Editing a nanobody against the phosphatase KdsC

The target was KdsC, the 3-deoxy-D-manno-octulosonate 8-phosphate phosphatase from Pseudomonadota.

Target sequence: MITEKLKKIKLVITDIDGVLTDGLLHYDANGEAIKSFHVRDGLGIRMLIESGIQVAVLSGRDSSILRKRIADLKISHFILGKLEKESACFQLMQQNNVAAEETAYIGDDSVDLPAFAVCGLSFTVADAPQYVKTCADYVLQLGGGKGAFREMSDMILEAQGKSEVYATAKGFLKTVEKMTQ

Starting nanobody, numbered sequentially along the chain: EVQLLESGGGEVQPGGSLRLSCAASGFPFRYQSMSWYRQAPGKQREWVSYIKYSGITDYAESVKGRFTISRDNAKNTLYLQMSSLRAEDTAVYYCAKETLVRISGYEDVRLAVWGQGTLVTVKP

Backbone model:
Amino acid sequence: MITEKLKKIKLVITDIDGVLTDGLLHYDANGEAIKSFHVRDGLGIRMLIESGIQVAVLSGRDSSILRKRIADLKISHFILGKLEKESACFQLMQQNNVAAEETAYIGDDSVDLPAFAVCGLSFTVADAPQYVKTCADYVLQLGGGKGAFREMSDMILEAQGKSEVYATAKGFLKTVEKMTQ
Amino acid sequence: EVQLLESGGGEVQPGGSLRLSCAASGFPFRYQSMSWYRQAPGKQREWVSYIKYSGITDYAESVKGRFTISRDNAKNTLYLQMSSLRAEDTAVYYCAKETLVRISGYEDVRLAVWGQGTLVTVKP
Repeated sequence: MITEKLKKIKLVITDIDGVLTDGLLHYDANGEAIKSFHVRDGLGIRMLIESGIQVAVLSGRDSSILRKRIADLKISHFILGKLEKESACFQLMQQNNVAAEETAYIGDDSVDLPAFAVCGLSFTVADAPQYVKTCADYVLQLGGGKGAFREMSDMILEAQGKSEVYATAKGFLKTVEKMTQ
Repeated sequence: EVQLLESGGGEVQPGGSLRLSCAASGFPFRYQSMSWYRQAPGKQREWVSYIKYSGITDYAESVKGRFTISRDNAKNTLYLQMSSLRAEDTAVYYCAKETLVRISGYEDVRLAVWGQGTLVTVKP
């Protein structure tokens, strides 16, 4: 039952390219120049954190653009530049003192399959390849960079009885009072 | 082609034990969550247990403590060890490979591949 799994989640591990972005790399002669992030995903990350659910980034890429976004969102845990994601997920679980069944992972490509296998709940995005979708526990309706992370974060918060942080003006204002800029 | 083949069913006395097997082929079994379901005569198919590659497991309350799910990733085989069997455990048992897919903002569909099933009969 996915609702019972959602209730257990204390850590969300997210890939970046193809999840928080649409998967396009915008290059110039000096390398990647721009990443485009969806504002709804950013607020979803903040709402999870303010609700006591940790968020960690796990990416095979490392760039100043990505590090700036991580800093802007106040994400405390991340592993960048690592393609082997199974051991990275265990490291992030250990750092956060959470069990595998308390960990959700969202990814979009073959590199994420080892992470899907070791996390208690796995999500993929609507535009992921079919062979990735068949390995995930849940396929979201929205695509990478189009609000898929926010779709997932709302599901987690709703299952945990915390939907007021995004679904009511009063609950949202209480959450905003906790946020630091 | 994805294929799942259950075996190990049969008749057993109350309190007895059986071990079910499910041979899997046609997909990367090692990275898939696998489940057992059962369907008693005249009833809806119900979830029994699942297991992930990592060894994470969960069980329906009706079988917790009596059934153990396990897997052998080298042999692409899923198992269900059943003990302390009761009459209400009589059913056709199915292994499954499944994913939930959001179709609309409020509807999910289970996409599942099922085996043919194996019958377990616990005598009165």

All structures and binding effects here were computed, not measured.

The first mutant carried T99A and S104T in the binder's CDR3. T99 had hydrogen bonded to the target backbone at T134 and A136, while S104 only grazed target Q141. The edits made predicted binding much weaker, and no reliable pose emerged. Alanine lacks threonine's hydroxyl, so lost hydrogen bonds were a plausible cause.

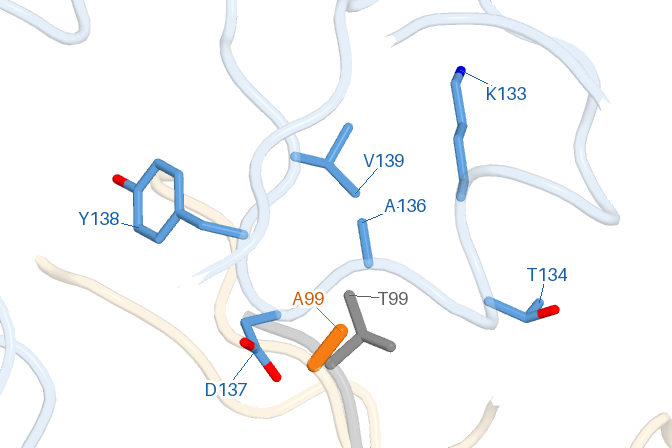
T99A near target T134 and A136, with the old side chain gray, the new one orange and target residues blue. In every panel, a dashed line is a polar contact in that particular model; the text follows the consensus of the predictions, so the two can differ.

Next came Y31N in CDR1 and V101L in CDR3. Y31 had rested against target P114, and V101 against target V139. When these edits were introduced, the modelled complex was far weaker, with no trustworthy geometry. Asparagine may have been a poor substitute for a ring lying on proline, or leucine may have fitted badly.

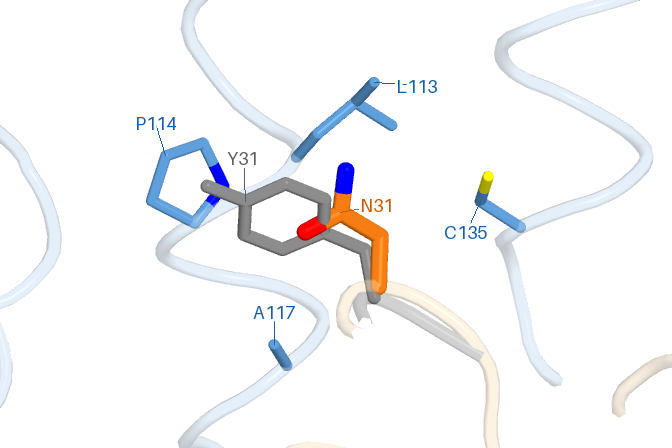
Y31N laid onto the parent's pose, near target L113 and P114.

Y31E and S33Y changed that same ring and a CDR1 serine that hydrogen bonded to target D137. If I had to sum up the prediction, it would be much worse. The binder could not be placed with confidence. Glutamate probably suited the nonpolar proline poorly, and tyrosine may have crowded the aspartate.

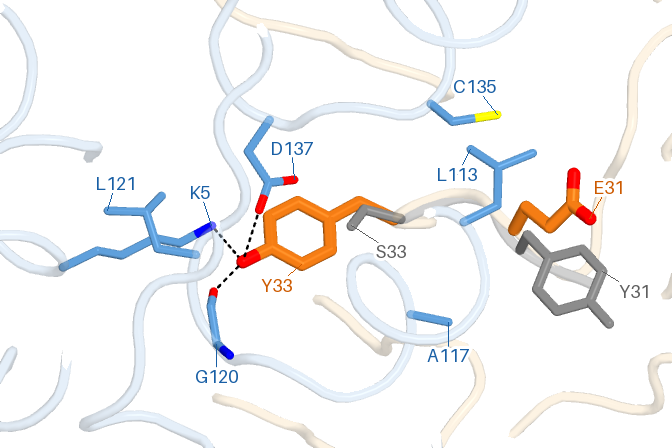
Y31E and S33Y with target L113, A117, C135 and D137.

Q32N was paired with R110E. In CDR1, Q32 had bonded to the backbone of target T134 and touched C135; CDR3's R110 had no lasting target contact. Introducing the pair sharply decreased predicted affinity and left the pose uncertain. Either the shorter amide or the charge reversal could have been responsible.

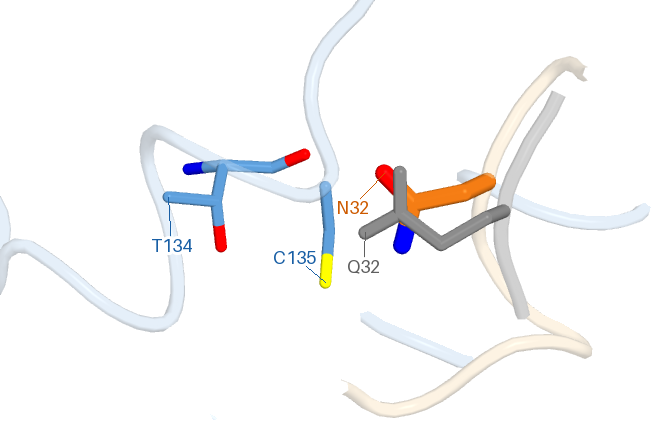
Q32N beside target T134 and C135.

I56V trimmed a CDR2 residue lying against target A100 and E101. Its companion, L100D, replaced a CDR3 leucine that nestled against target I2 and Y138 and made backbone hydrogen bonds with D137 and V139. The computed call: binding was far down. No dependable pose remained, plausibly because burying a charge at the leucine's nonpolar site was costly.

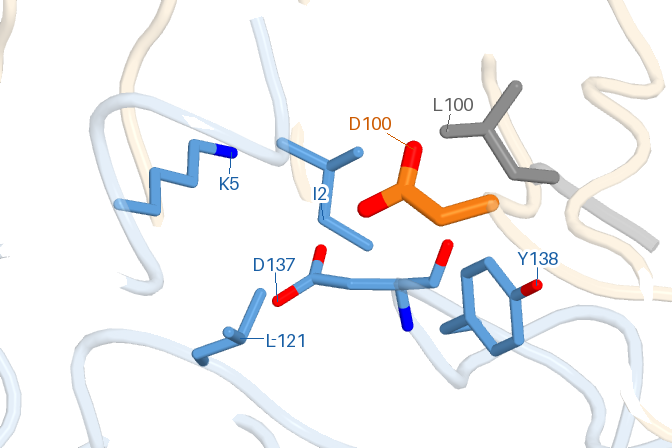
L100D laid onto the parent's pose, near target I2, D137 and Y138.

S33K and E98V replaced the serine bonded to target D137 and a CDR3 glutamate that brushed target A136. Predicted binding improved greatly relative to the parent, until then the starting design. K33 formed a salt bridge with D137, while V98 remained marginal. Adding a positive charge and removing a negative one may both have helped near that aspartate. This mutant became the parent.

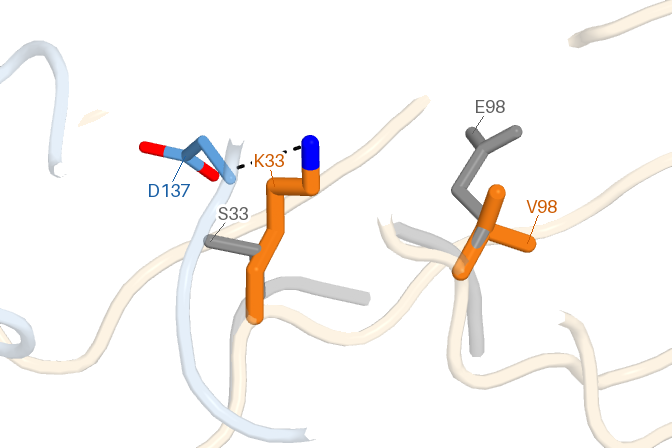
S33K and E98V with target D137.

K52N and I56V both fell in CDR2. K52 had formed another salt bridge with target D137 and bonded to the backbone of F116, C119 and G120, while I56 touched target A100 and E101. The edits made predicted binding much weaker, without a settled pose. Short, neutral asparagine probably could not replace lysine's network, though I56V was never tested alone.

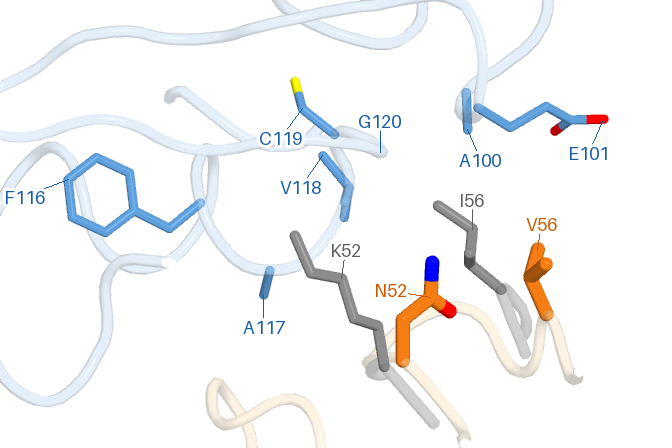
K52N and I56V with target A100, E101, F116, C119 and G120.

R30S changed a CDR1 arginine salt-bridged to target E86, and I103D a CDR3 residue skimming target Q141. With both introduced, the modelled complex was far weaker and its arrangement unclear. Losing the charge pair was a likely contributor, although the added aspartate could also have hurt.

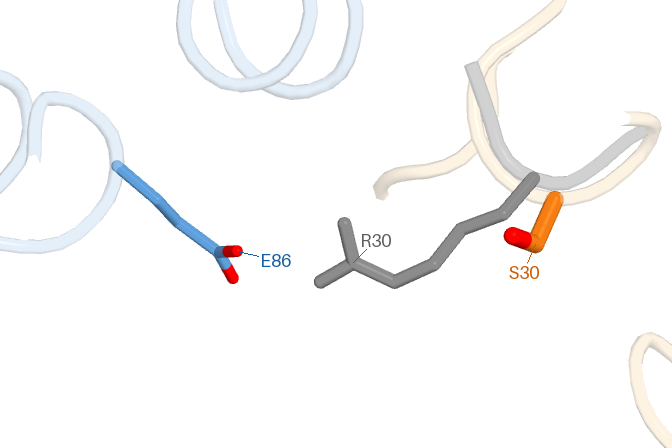
R30S laid onto the parent's pose, with target E86.

Y53V and S54R altered neighbors in CDR2. Y53 had covered target A117 and V118, and S54 had also touched V118. In a word, the prediction was worse. V53 kept contact with A117 and bonded to its backbone, R54 reached target F90 and salt-bridged to E86, and binder K52 gained contact with A117. These gains did not explain the result; perhaps the lost ring mattered more.

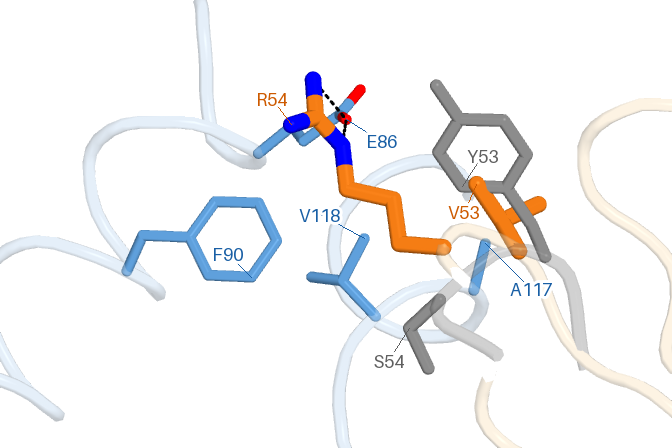
Y53V and S54R with target E86, F90, A117 and V118.

D108E and L111I were conservative CDR3 edits. D108 had lain against target Y138 and hydrogen bonded to it, while L111 hardly reached target Q130. Introducing them greatly decreased predicted affinity, leaving no convincing pose. Glutamate's extra carbon may have pushed the carboxylate out of position.

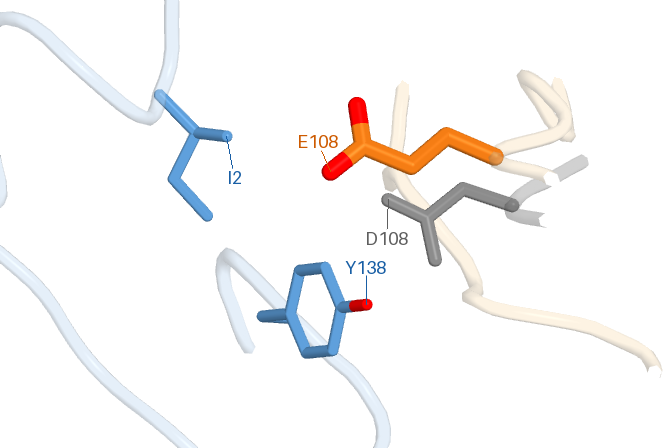
D108E near target I2 and Y138.

I56Y enlarged the residue beside target A100 and E101, and T99Q lengthened the one bonded to the target backbone at T134 and A136. Here the computed call was that binding fell steeply. With no reliable pose to inspect, I could only suspect that one or both side chains were too large.

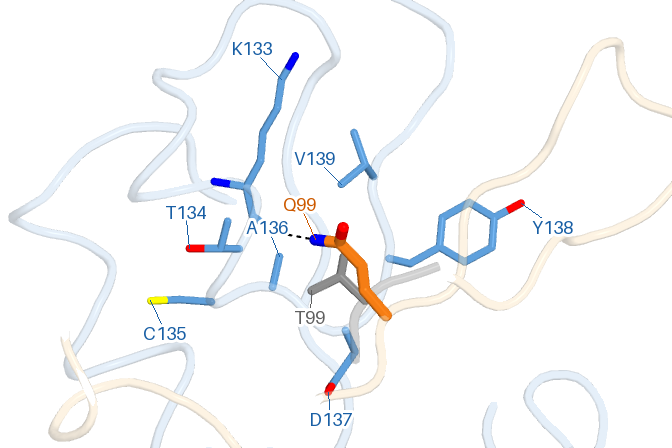
T99Q beside the target stretch from K133 to V139.

Y31Q and L100I followed. In this parent, Y31 lay on target L113 and P114, and L100 on target I2 and Y138. Predicted binding weakened greatly relative to the parent. Q31 only grazed target L113 and C135, while I100 kept its backbone bonds and Y138 contact but lost I2. Binder Q32 traded its bond to target T134 for contact with C135, and binder R102 reached target M155. Poorer packing at two nonpolar patches seemed the likely cause.

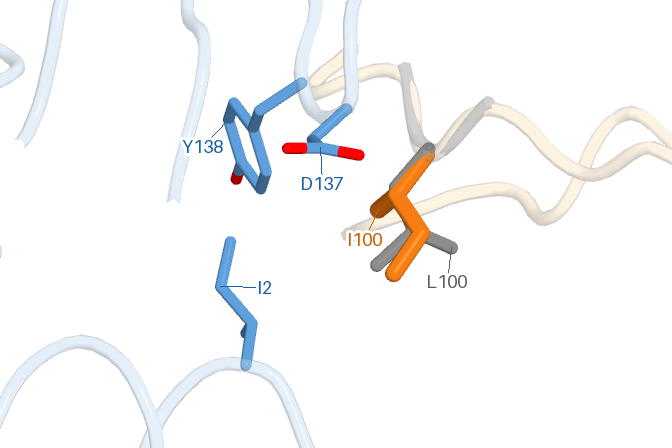
L100I with target I2, D137 and Y138.

Y53F removed the hydroxyl from the ring over target A117 and V118, and I103T changed the residue skimming target Q141. Together they made predicted binding stronger. F53 rested on A117 alone, T103 stayed peripheral, and binder G105 lost its backbone bond to Q141. The contacts offered no clear explanation, though threonine may have suited an exposed position better. Both edits joined the parent.

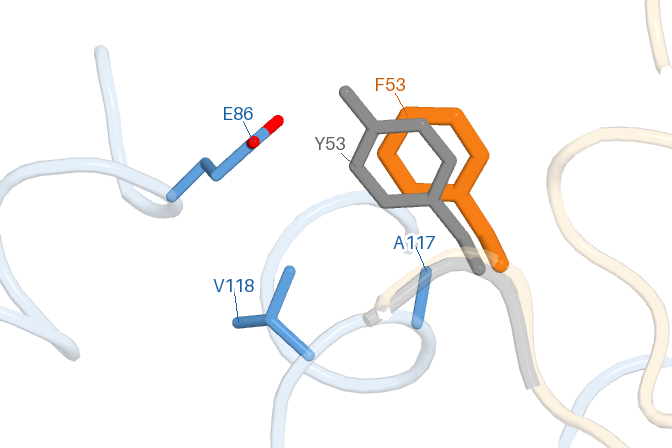
Y53F near target E86, A117 and V118.

R30K and F53H replaced the arginine paired with target E86 and the ring on target A117. When they were introduced, the modelled complex was much weaker. K30 lost the salt bridge and merely brushed A117, which H53 still contacted. Lysine apparently lacked arginine's reach or geometry, and the more polar histidine may have added to the cost.

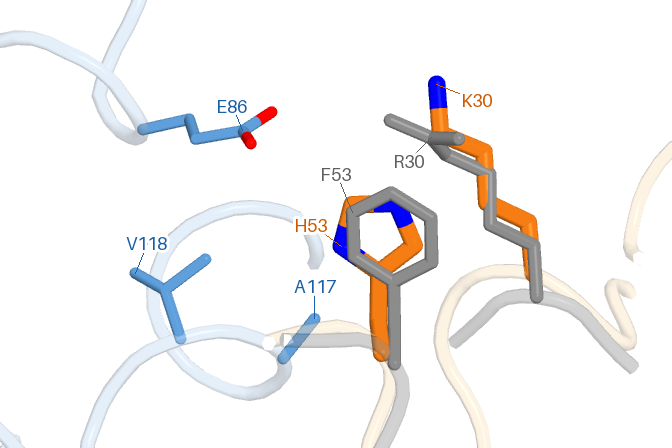
R30K and F53H with target E86, A117 and V118.

Y31F and Q32N edited the ring on target L113 and P114 and the glutamine bonded to the backbone of target T134. My word for this prediction would be better. F31 kept both contacts, and N32 only lightly touched T134 and C135. Binder K97 now bonded to the backbone of T134, and binder T99 to that of target K133. Phenylalanine probably suited the nonpolar patch, and the shorter amide may have let CDR3 settle closer. Both edits were kept, suggesting that the earlier loss with Q32N involved R110E or the different surrounding sequence.

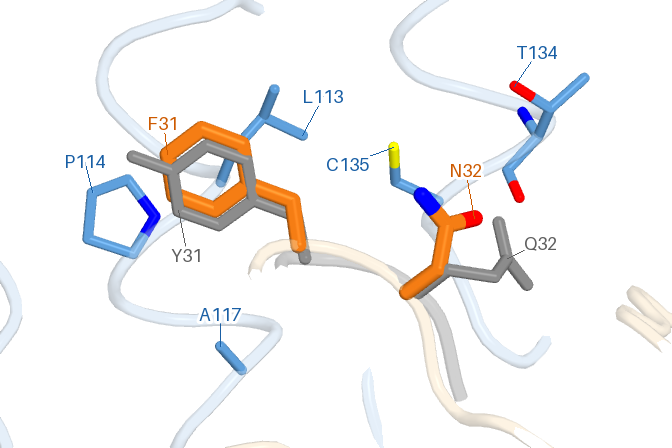
Y31F and Q32N with target L113, P114, T134 and C135.

That mutant was the best overall, and was predicted to bind far better than the start, with a confidently modelled interface. It carried Y31F, Q32N, S33K, Y53F, E98V and I103T.

Final sequence: EVQLLESGGGEVQPGGSLRLSCAASGFPFRFNKMSWYRQAPGKQREWVSYIKFSGITDYAESVKGRFTISRDNAKNTLYLQMSSLRAEDTAVYYCAKVTLVRTSGYEDVRLAVWGQGTLVTVKP

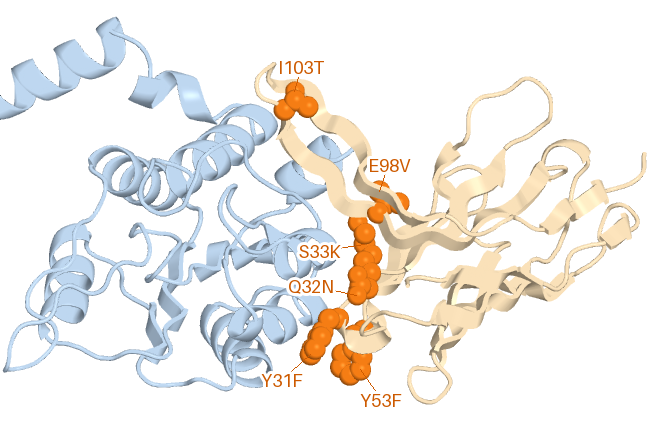
The final complex, with the target pale blue, the binder pale orange and side chains that differ from the start as orange spheres.

For this target, the predictions favored a CDR3 running along the target loop from A136 to Q141, held by backbone hydrogen bonds from binder L100 and R102 to target D137 and V139. Around those bonds, they favored a small hydroxyl-bearing residue at binder position 99, leucine at 100 against target I2 and Y138, and aspartate at 108 for Y138. Binder R102 also salt-bridged to target E151 in the final model.

From CDR1 and CDR2, they favored lysines at 33 and 52 for target D137, arginine at 30 for target E86, and phenylalanines at 31 and 53 on the target's helical L113, P114 and A117. Because edits came in pairs, each preference remained an inference. The changes to avoid, by these predictions, were swapping those rings or L100 for smaller or more polar residues, shortening the salt-bridging side chains, and resizing the hydrogen bond partners at 99 and 108.